Client: The target is a bacterial putative pterin-4-alpha-carbinolamine dehydratase.

Its sequence: MSPLSFQELESELKQLNGWTIENGKLHRAYQFPSFVEAFGFMSSLALVSEALGHHPEWFNVYNRVTIDLTTHDAGGITSKDIEWARKANQLEQFP

The starting antibody Fv: VH: QVQLQQSGTELMRPGASVKISCKAFGYTFTRYDINWMKQRPGQGLDWIGYILPGSGEATNNRKFKGKATLTVDRSSSTAYMELSSLTSEDSAVYYCARPLTPTTPLGYWGQGTLVTVSA VL: DIVLTQSPTYLAVSLGQRATISCRASESFPDQYTQHIHWYQQKPGQPPKLLIYRASKLHSGIPARFSGSGSRTDFTLTINPVETDDVATYYCQQSFVNPFTFGSGTKLEIK

Predicted structure:
Amino acid sequence: MSPLSFQELESELKQLNGWTIENGKLHRAYQFPSFVEAFGFMSSLALVSEALGHHPEWFNVYNRVTIDLTTHDAGGITSKDIEWARKANQLEQFP
Amino acid sequence: QVQLQQSGTELMRPGASVKISCKAFGYTFTRYDINWMKQRPGQGLDWIGYILPGSGEATNNRKFKGKATLTVDRSSSTAYMELSSLTSEDSAVYYCARPLTPTTPLGYWGQGTLVTVSA
Amino acid sequence: DIVLTQSPTYLAVSLGQRATISCRASESFPDQYTQHIHWYQQKPGQPPKLLIYRASKLHSGIPARFSGSGSRTDFTLTINPVETDDVATYYCQQSFVNPFTFGSGTKLEIK
């Protein structure tokens, strides 16, 4: 699996509302109305992560969740990171 | 205060390996990537890679795959870089650094470790 | 890899004058991603020191006479007025895509 090129990454980011690049990783921060909603979101994405075989670096404090995606053995952001982010956006839209 | 303290100067022979350390103080070690950079005398900086201490997962610049191995010891809050099969091209100052925050650039740097490989 | 080319390589400026250092990227960063260019100062025998991050944000404790600007392929570090303490080498750096890369460096001297 090769990292996305600069142009590929730029193109994908246009389709990924709310996601940015931070320190070479695909990044998003979420804020939910409550801890329960933040936890539910993370729980749903835990199932997605296992199904995709690809897992985020993420951090939760109360109602805030920050997510960083990268493919370490590929040395950067790959299509696996993009797919995970896409699933996260889909889940956000269908509470 | 956030501080990174690196191990001291290494005088090495060709073909050997060296392991240099970067001990972290003043923050939650597992939360921030530790980055490593190489700087040859009078030259610019090359990014070697980073490691997330919480997971132990490392990302290497392909230029340094097979040359540099990044590890951590969480119990001592110490990151390590091992350079293998040393040549004179590996003679440089090596820095560790961490981001200011998870979303901002390298704000905290170690003092540097000089590695000299005799010809 | 993204190549960052700095100009000039050497810059001599009189005390009290303005110094301008350019960093040109081999890829055009989209406007929403200009915040991936950072500037560092390095004095002999010392590690690099962060000055400006996200193209234009002044790091805590850095004098206001340092500023940064730019977008897409062209980024600028400005020092105004230049003081004797500013004698150093300056590097830009990108953190958008791995491998992270540093600029070729600009050495500032006082005339």

Consultant: Every structure and binding outcome here is predicted from a modelled interface, not measured.

Client: Numbering sequentially along each chain, what happens with heavy-chain T104E plus light-chain P30S?

Consultant: Predicted binding is far weaker. In the baseline, heavy-chain T104 in CDR-H3 hydrogen-bonds through its backbone to target N23, and light-chain P30 in CDR-L1 rests against target F6 and E10. The variant cannot be placed reliably, and neither change is isolated.

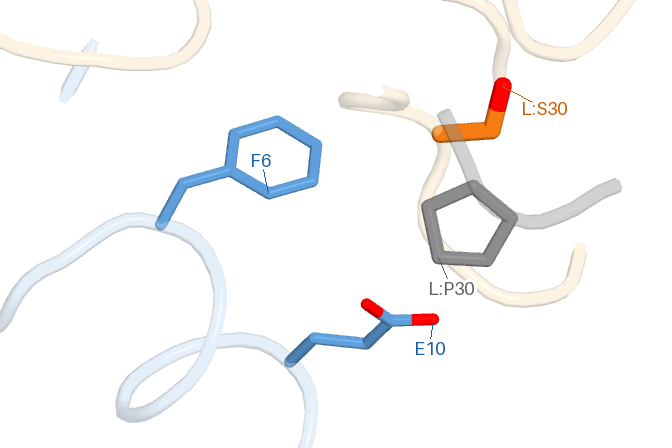
Light-chain P30S is overlaid on the baseline pose, with the old side chain gray, the new one orange, and target F6 and E10 blue. Only one of the repeated predictions is pictured each time, with dashes for its possible hydrogen bonds; some don't hold up in repeat predictions, and the text doesn't count them.

Client: And heavy-chain T104Q with light-chain S95Q?

Consultant: The pair is predicted to be severely damaging. Light-chain S95 in CDR-L3 shares a backbone-to-backbone hydrogen bond with target G24. Both original residues are small and approach the same target loop, so glutamine may crowd either site.

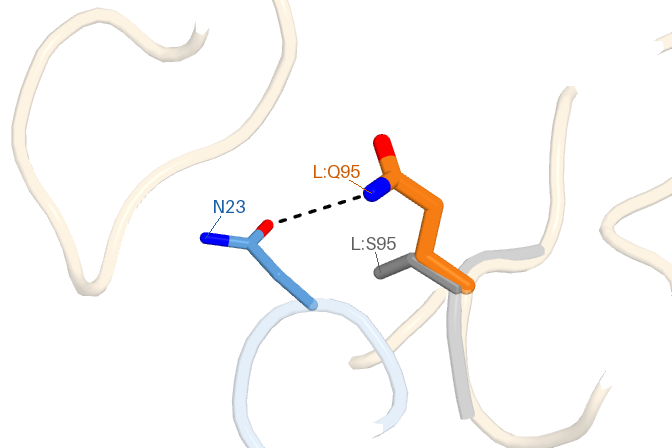
Light-chain S95Q is shown with target N23.

Client: What about light-chain E27Y?

Consultant: The modelled interaction gets much weaker. This CDR-L1 glutamate lies against target F6 and hydrogen-bonds to target Q7. A bulky ring may not preserve that arrangement, though there is no dependable pose to check.

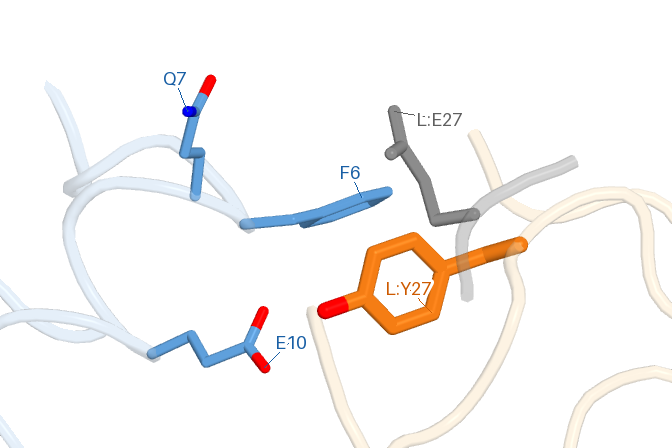
Light-chain E27Y appears beside target F6, Q7 and E10.

Client: Heavy-chain R31N with light-chain F100Q?

Consultant: They are predicted to destabilize the complex greatly. Heavy-chain R31 in CDR-H1 leans on target F59, while light-chain F100 in CDR-L3 covers target N23 and G24. Both amides probably offer less packing surface.

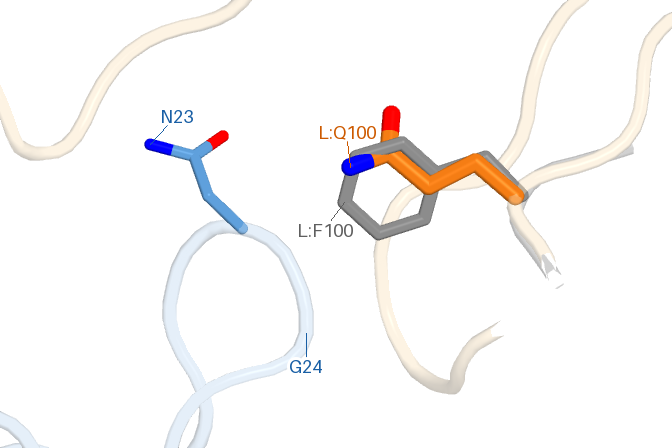
Light-chain F100Q is drawn with target N23 and G24.

Client: What if those positions take heavy-chain R31F and light-chain F100S?

Consultant: Predicted binding is again far weaker. Phenylalanine could in principle stack on target F59, but serine can hardly replace a ring over target N23 and G24. Their separate effects are unknown.

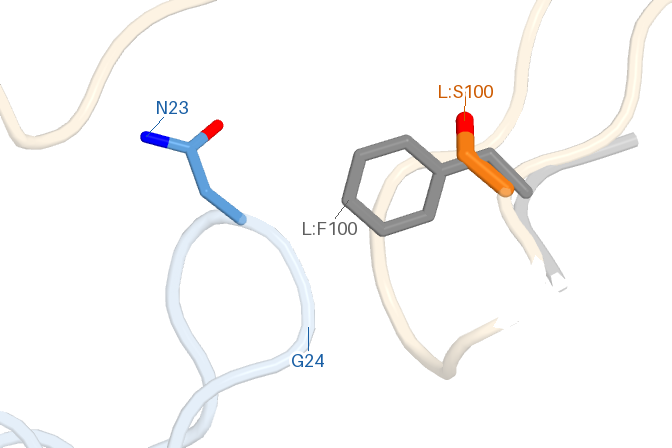
Light-chain F100S appears with target N23 and G24.

Client: And light-chain N98T with F100S?

Consultant: The modelled interaction weakens sharply. Besides removing the ring, this replaces the CDR-L3 asparagine that hydrogen-bonds to the backbone of target G75. Threonine may be too short to reach.

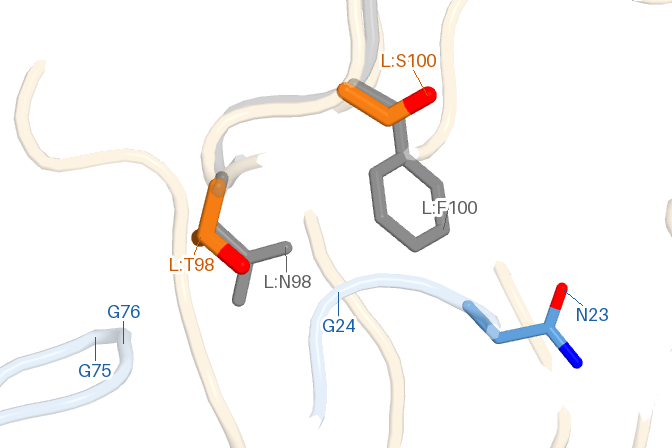
Light-chain N98T and F100S are shown with target N23, G24, G75 and G76.

Client: How does heavy-chain E57H fare?

Consultant: It is predicted to be highly damaging. The CDR-H2 glutamate sits against target H72. An acid may complement that histidine better than another imidazole does, but no trustworthy pose emerges.

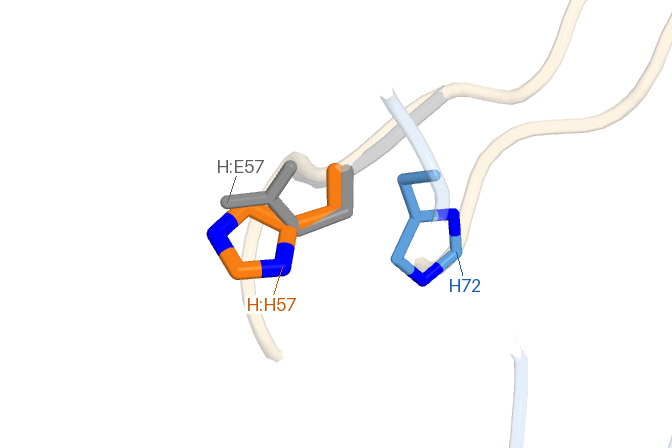
Heavy-chain E57H is drawn beside target H72.

Client: Heavy-chain T59L plus light-chain F96L?

Consultant: Predicted binding is much weaker. Heavy-chain T59 in CDR-H2 hydrogen-bonds to target H72 and touches target G75, and leucine lacks its hydroxyl. Light-chain F96 in CDR-L3 occupies a hydrophobic patch of target F6, L9, L13 and I21. Either change could contribute.

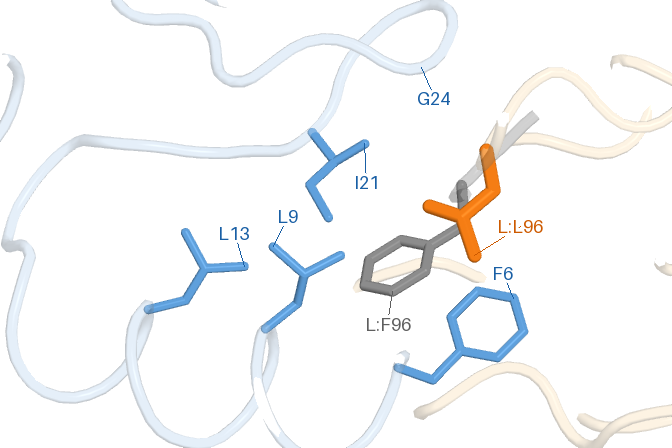
Light-chain F96L appears among target F6, L9, L13, I21 and G24.

Client: What does light-chain F100I do?

Consultant: It is predicted to destabilize the complex severely. Isoleucine is still hydrophobic, so the target's N23 and G24 seem to need a broad, flat ring. That also fits the glutamine and serine variants.

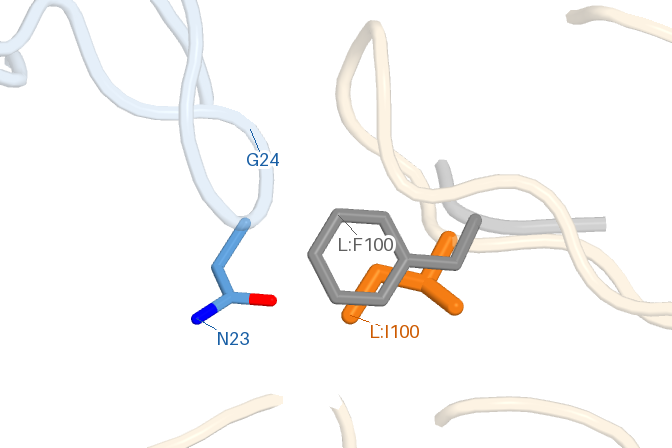
Light-chain F100I is shown beside target N23 and G24.

Client: And heavy-chain L52P?

Consultant: The modelled interaction gets far weaker. This leucine contacts E57 on a target strand. Proline restricts the backbone and removes its amide hydrogen, which may distort CDR-H2.

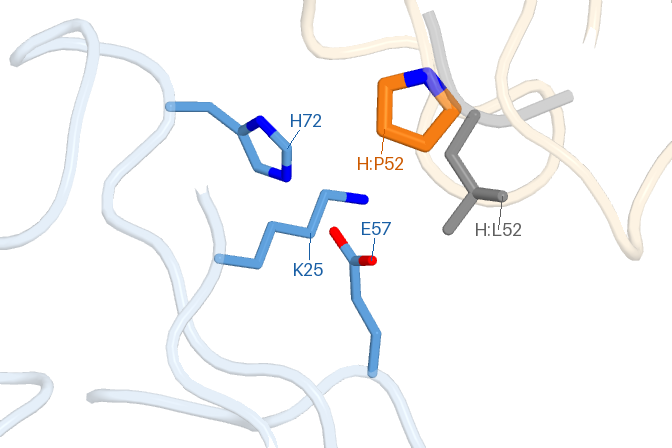
Heavy-chain L52P is drawn with target K25, E57 and H72.

Client: What about light-chain F96L alone?

Consultant: It is predicted to be tolerated, with no real gain, so the starting design remains the baseline. Leucine keeps target F6 and I21 but loses L9 and L13, and light-chain I2 and F29 lose touch with target F6. Partial hydrophobic coverage apparently suffices, which points to heavy-chain T59L, or the combination, as the earlier problem.

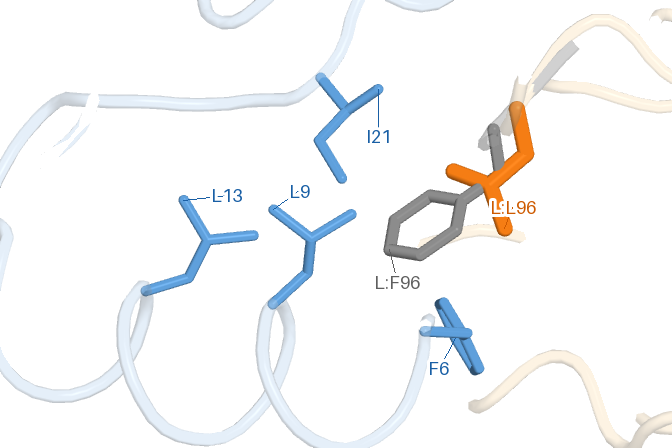
Light-chain F96L is shown with target F6, L9, L13 and I21.

Client: Heavy-chain L52A with light-chain H36N?

Consultant: Predicted binding is stronger, and both changes enter the baseline. Light-chain N36 in CDR-L1 keeps the hydrogen bond to target I21's backbone without histidine's packing. Heavy-chain A52 only grazes target E57 and H72, while light-chain N98 gains packing against target G75. Smaller residues may let the partners settle together, and proline's earlier cost probably went beyond lost leucine packing.

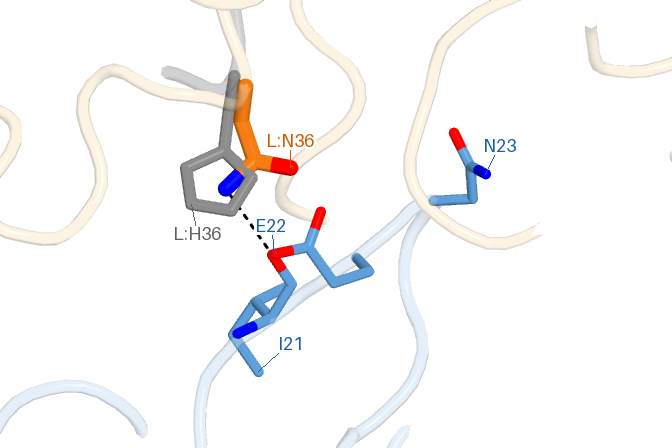
Light-chain H36N appears beside target I21, E22 and N23.

Client: How about light-chain Y33N and T34L?

Consultant: This CDR-L1 pair is predicted to be advantageous and is carried forward. Light-chain position 33 trades contact with target L13 for target T20, and light-chain L34 meets target E10, where threonine had no lasting contact. Leucine's longer reach may suit this helix, though neither change is isolated.

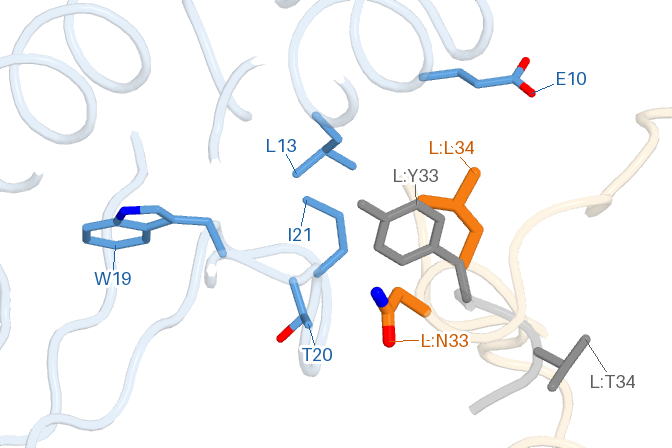
Light-chain Y33N and T34L are drawn with target E10, L13, W19, T20 and I21.

Client: And light-chain P30S by itself?

Consultant: The modelled interaction gets stronger, so serine joins the baseline. Proline's packing against target E10 gives way to a hydrogen bond from the serine backbone, plausibly using the amide hydrogen that proline lacks. Heavy-chain T104E may therefore explain the first variant's result, although the surrounding loop has since changed.

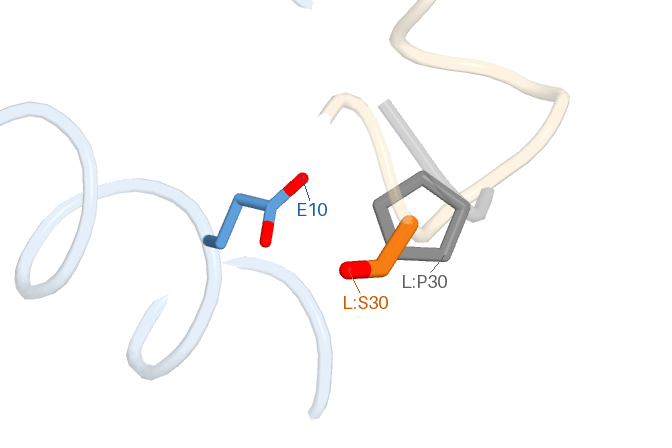
Light-chain P30S is shown beside target E10.

Client: Heavy-chain A52L with A58N?

Consultant: Predicted binding is weaker, and the baseline stays. The restored leucine regains target E57, while heavy-chain position 58 only brushes target H72 either way. Light-chain S30 and N33 gain hydrogen bonds to target E10, but light-chain L34 loses target E10 and L13. That lost packing may outweigh the new bonds.

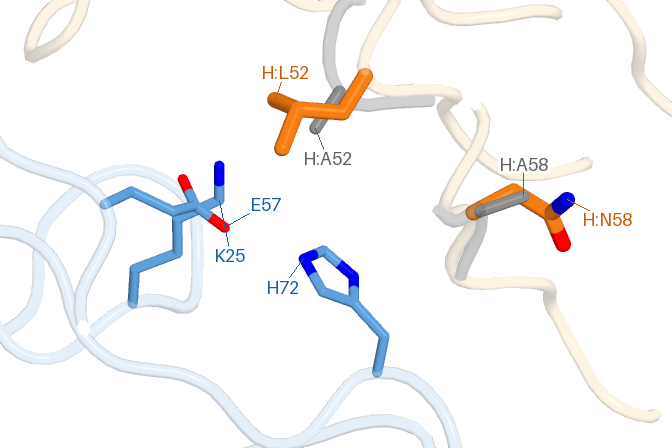
Heavy-chain A52L and A58N appear with target K25, E57 and H72.

Client: What about light-chain H59Q and V97M?

Consultant: They are predicted to stabilize the complex, and both are kept. In CDR-L3, valine scarcely reaches target L9, whereas the longer, flexible methionine settles against target F6. Heavy-chain P99 also gains contact with target N23. Light-chain position 59 in CDR-L2 has no persistent target contact either way, so methionine is the likelier contributor, though unproven.

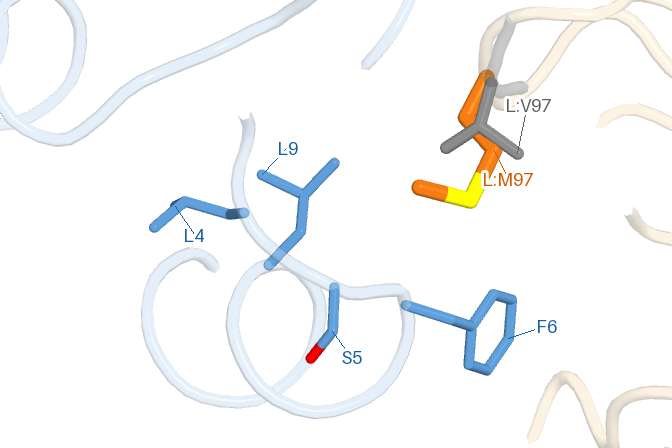
Light-chain V97M is drawn with target L4, S5, F6 and L9.

Client: And light-chain N33Y with M97V?

Consultant: The modelled interaction gets weaker, so neither is kept. Methionine's contact with target F6 disappears, as does that of heavy-chain P99 with target N23. Neither residue at light-chain position 33 steadily engages the target here, which again suggests that methionine matters.

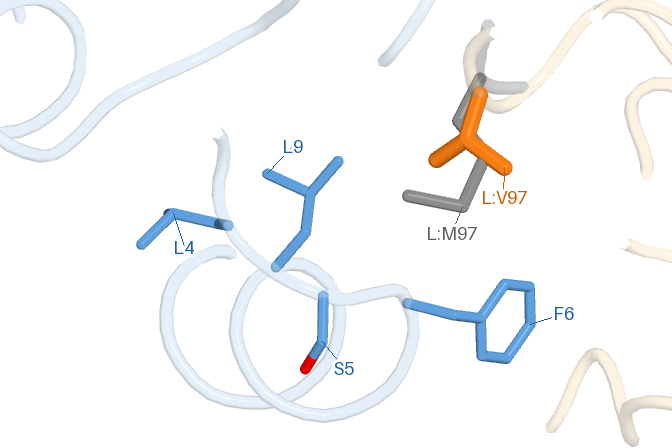
Light-chain M97V appears with target L4, S5, F6 and L9.

Client: Which design is best overall?

Consultant: The one carrying heavy-chain L52A and light-chain P30S, Y33N, T34L, H36N, H59Q and V97M. Its predicted binding is far stronger than at the start, with a confidently modelled interface.

Its sequence: VH: QVQLQQSGTELMRPGASVKISCKAFGYTFTRYDINWMKQRPGQGLDWIGYIAPGSGEATNNRKFKGKATLTVDRSSSTAYMELSSLTSEDSAVYYCARPLTPTTPLGYWGQGTLVTVSA VL: DIVLTQSPTYLAVSLGQRATISCRASESFSDQNLQNIHWYQQKPGQPPKLLIYRASKLQSGIPARFSGSGSRTDFTLTINPVETDDVATYYCQQSFMNPFTFGSGTKLEIK

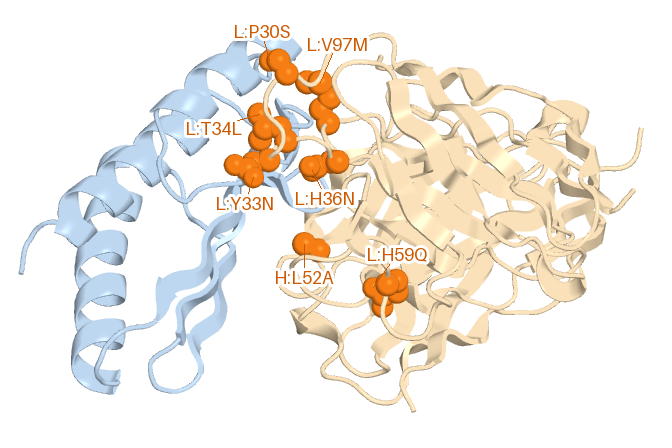
The whole final complex shows the target pale blue, the binder pale orange, and side chains that differ from the start as orange spheres.

Client: What does this target want from a binder?

Consultant: The predictions favor hydrophobic side chains at light-chain 34, 96 and 97 along the target helix from F6 to L13, with a backbone at light-chain 30 free to bond to target E10. Around target I21 to G24, they favor the ring of light-chain F100 and compact hydrogen-bonding residues: light-chain N36 and S95, and heavy-chain T104. Heavy-chain E57 and T59 and light-chain N98 supply polar partners near target H72 and G75. Modelled salt bridges join heavy-chain D33 to target K25 and light-chain R54 to target E22, though no variant tests them.

They disfavor losing the ring at light-chain 100, tyrosine at light-chain 27, histidine at heavy-chain 57 and proline at heavy-chain 52, where alanine appears to fit. Less certainly, because the changes come in pairs, they also disfavor larger residues at heavy-chain 59 and 104 and light-chain 95.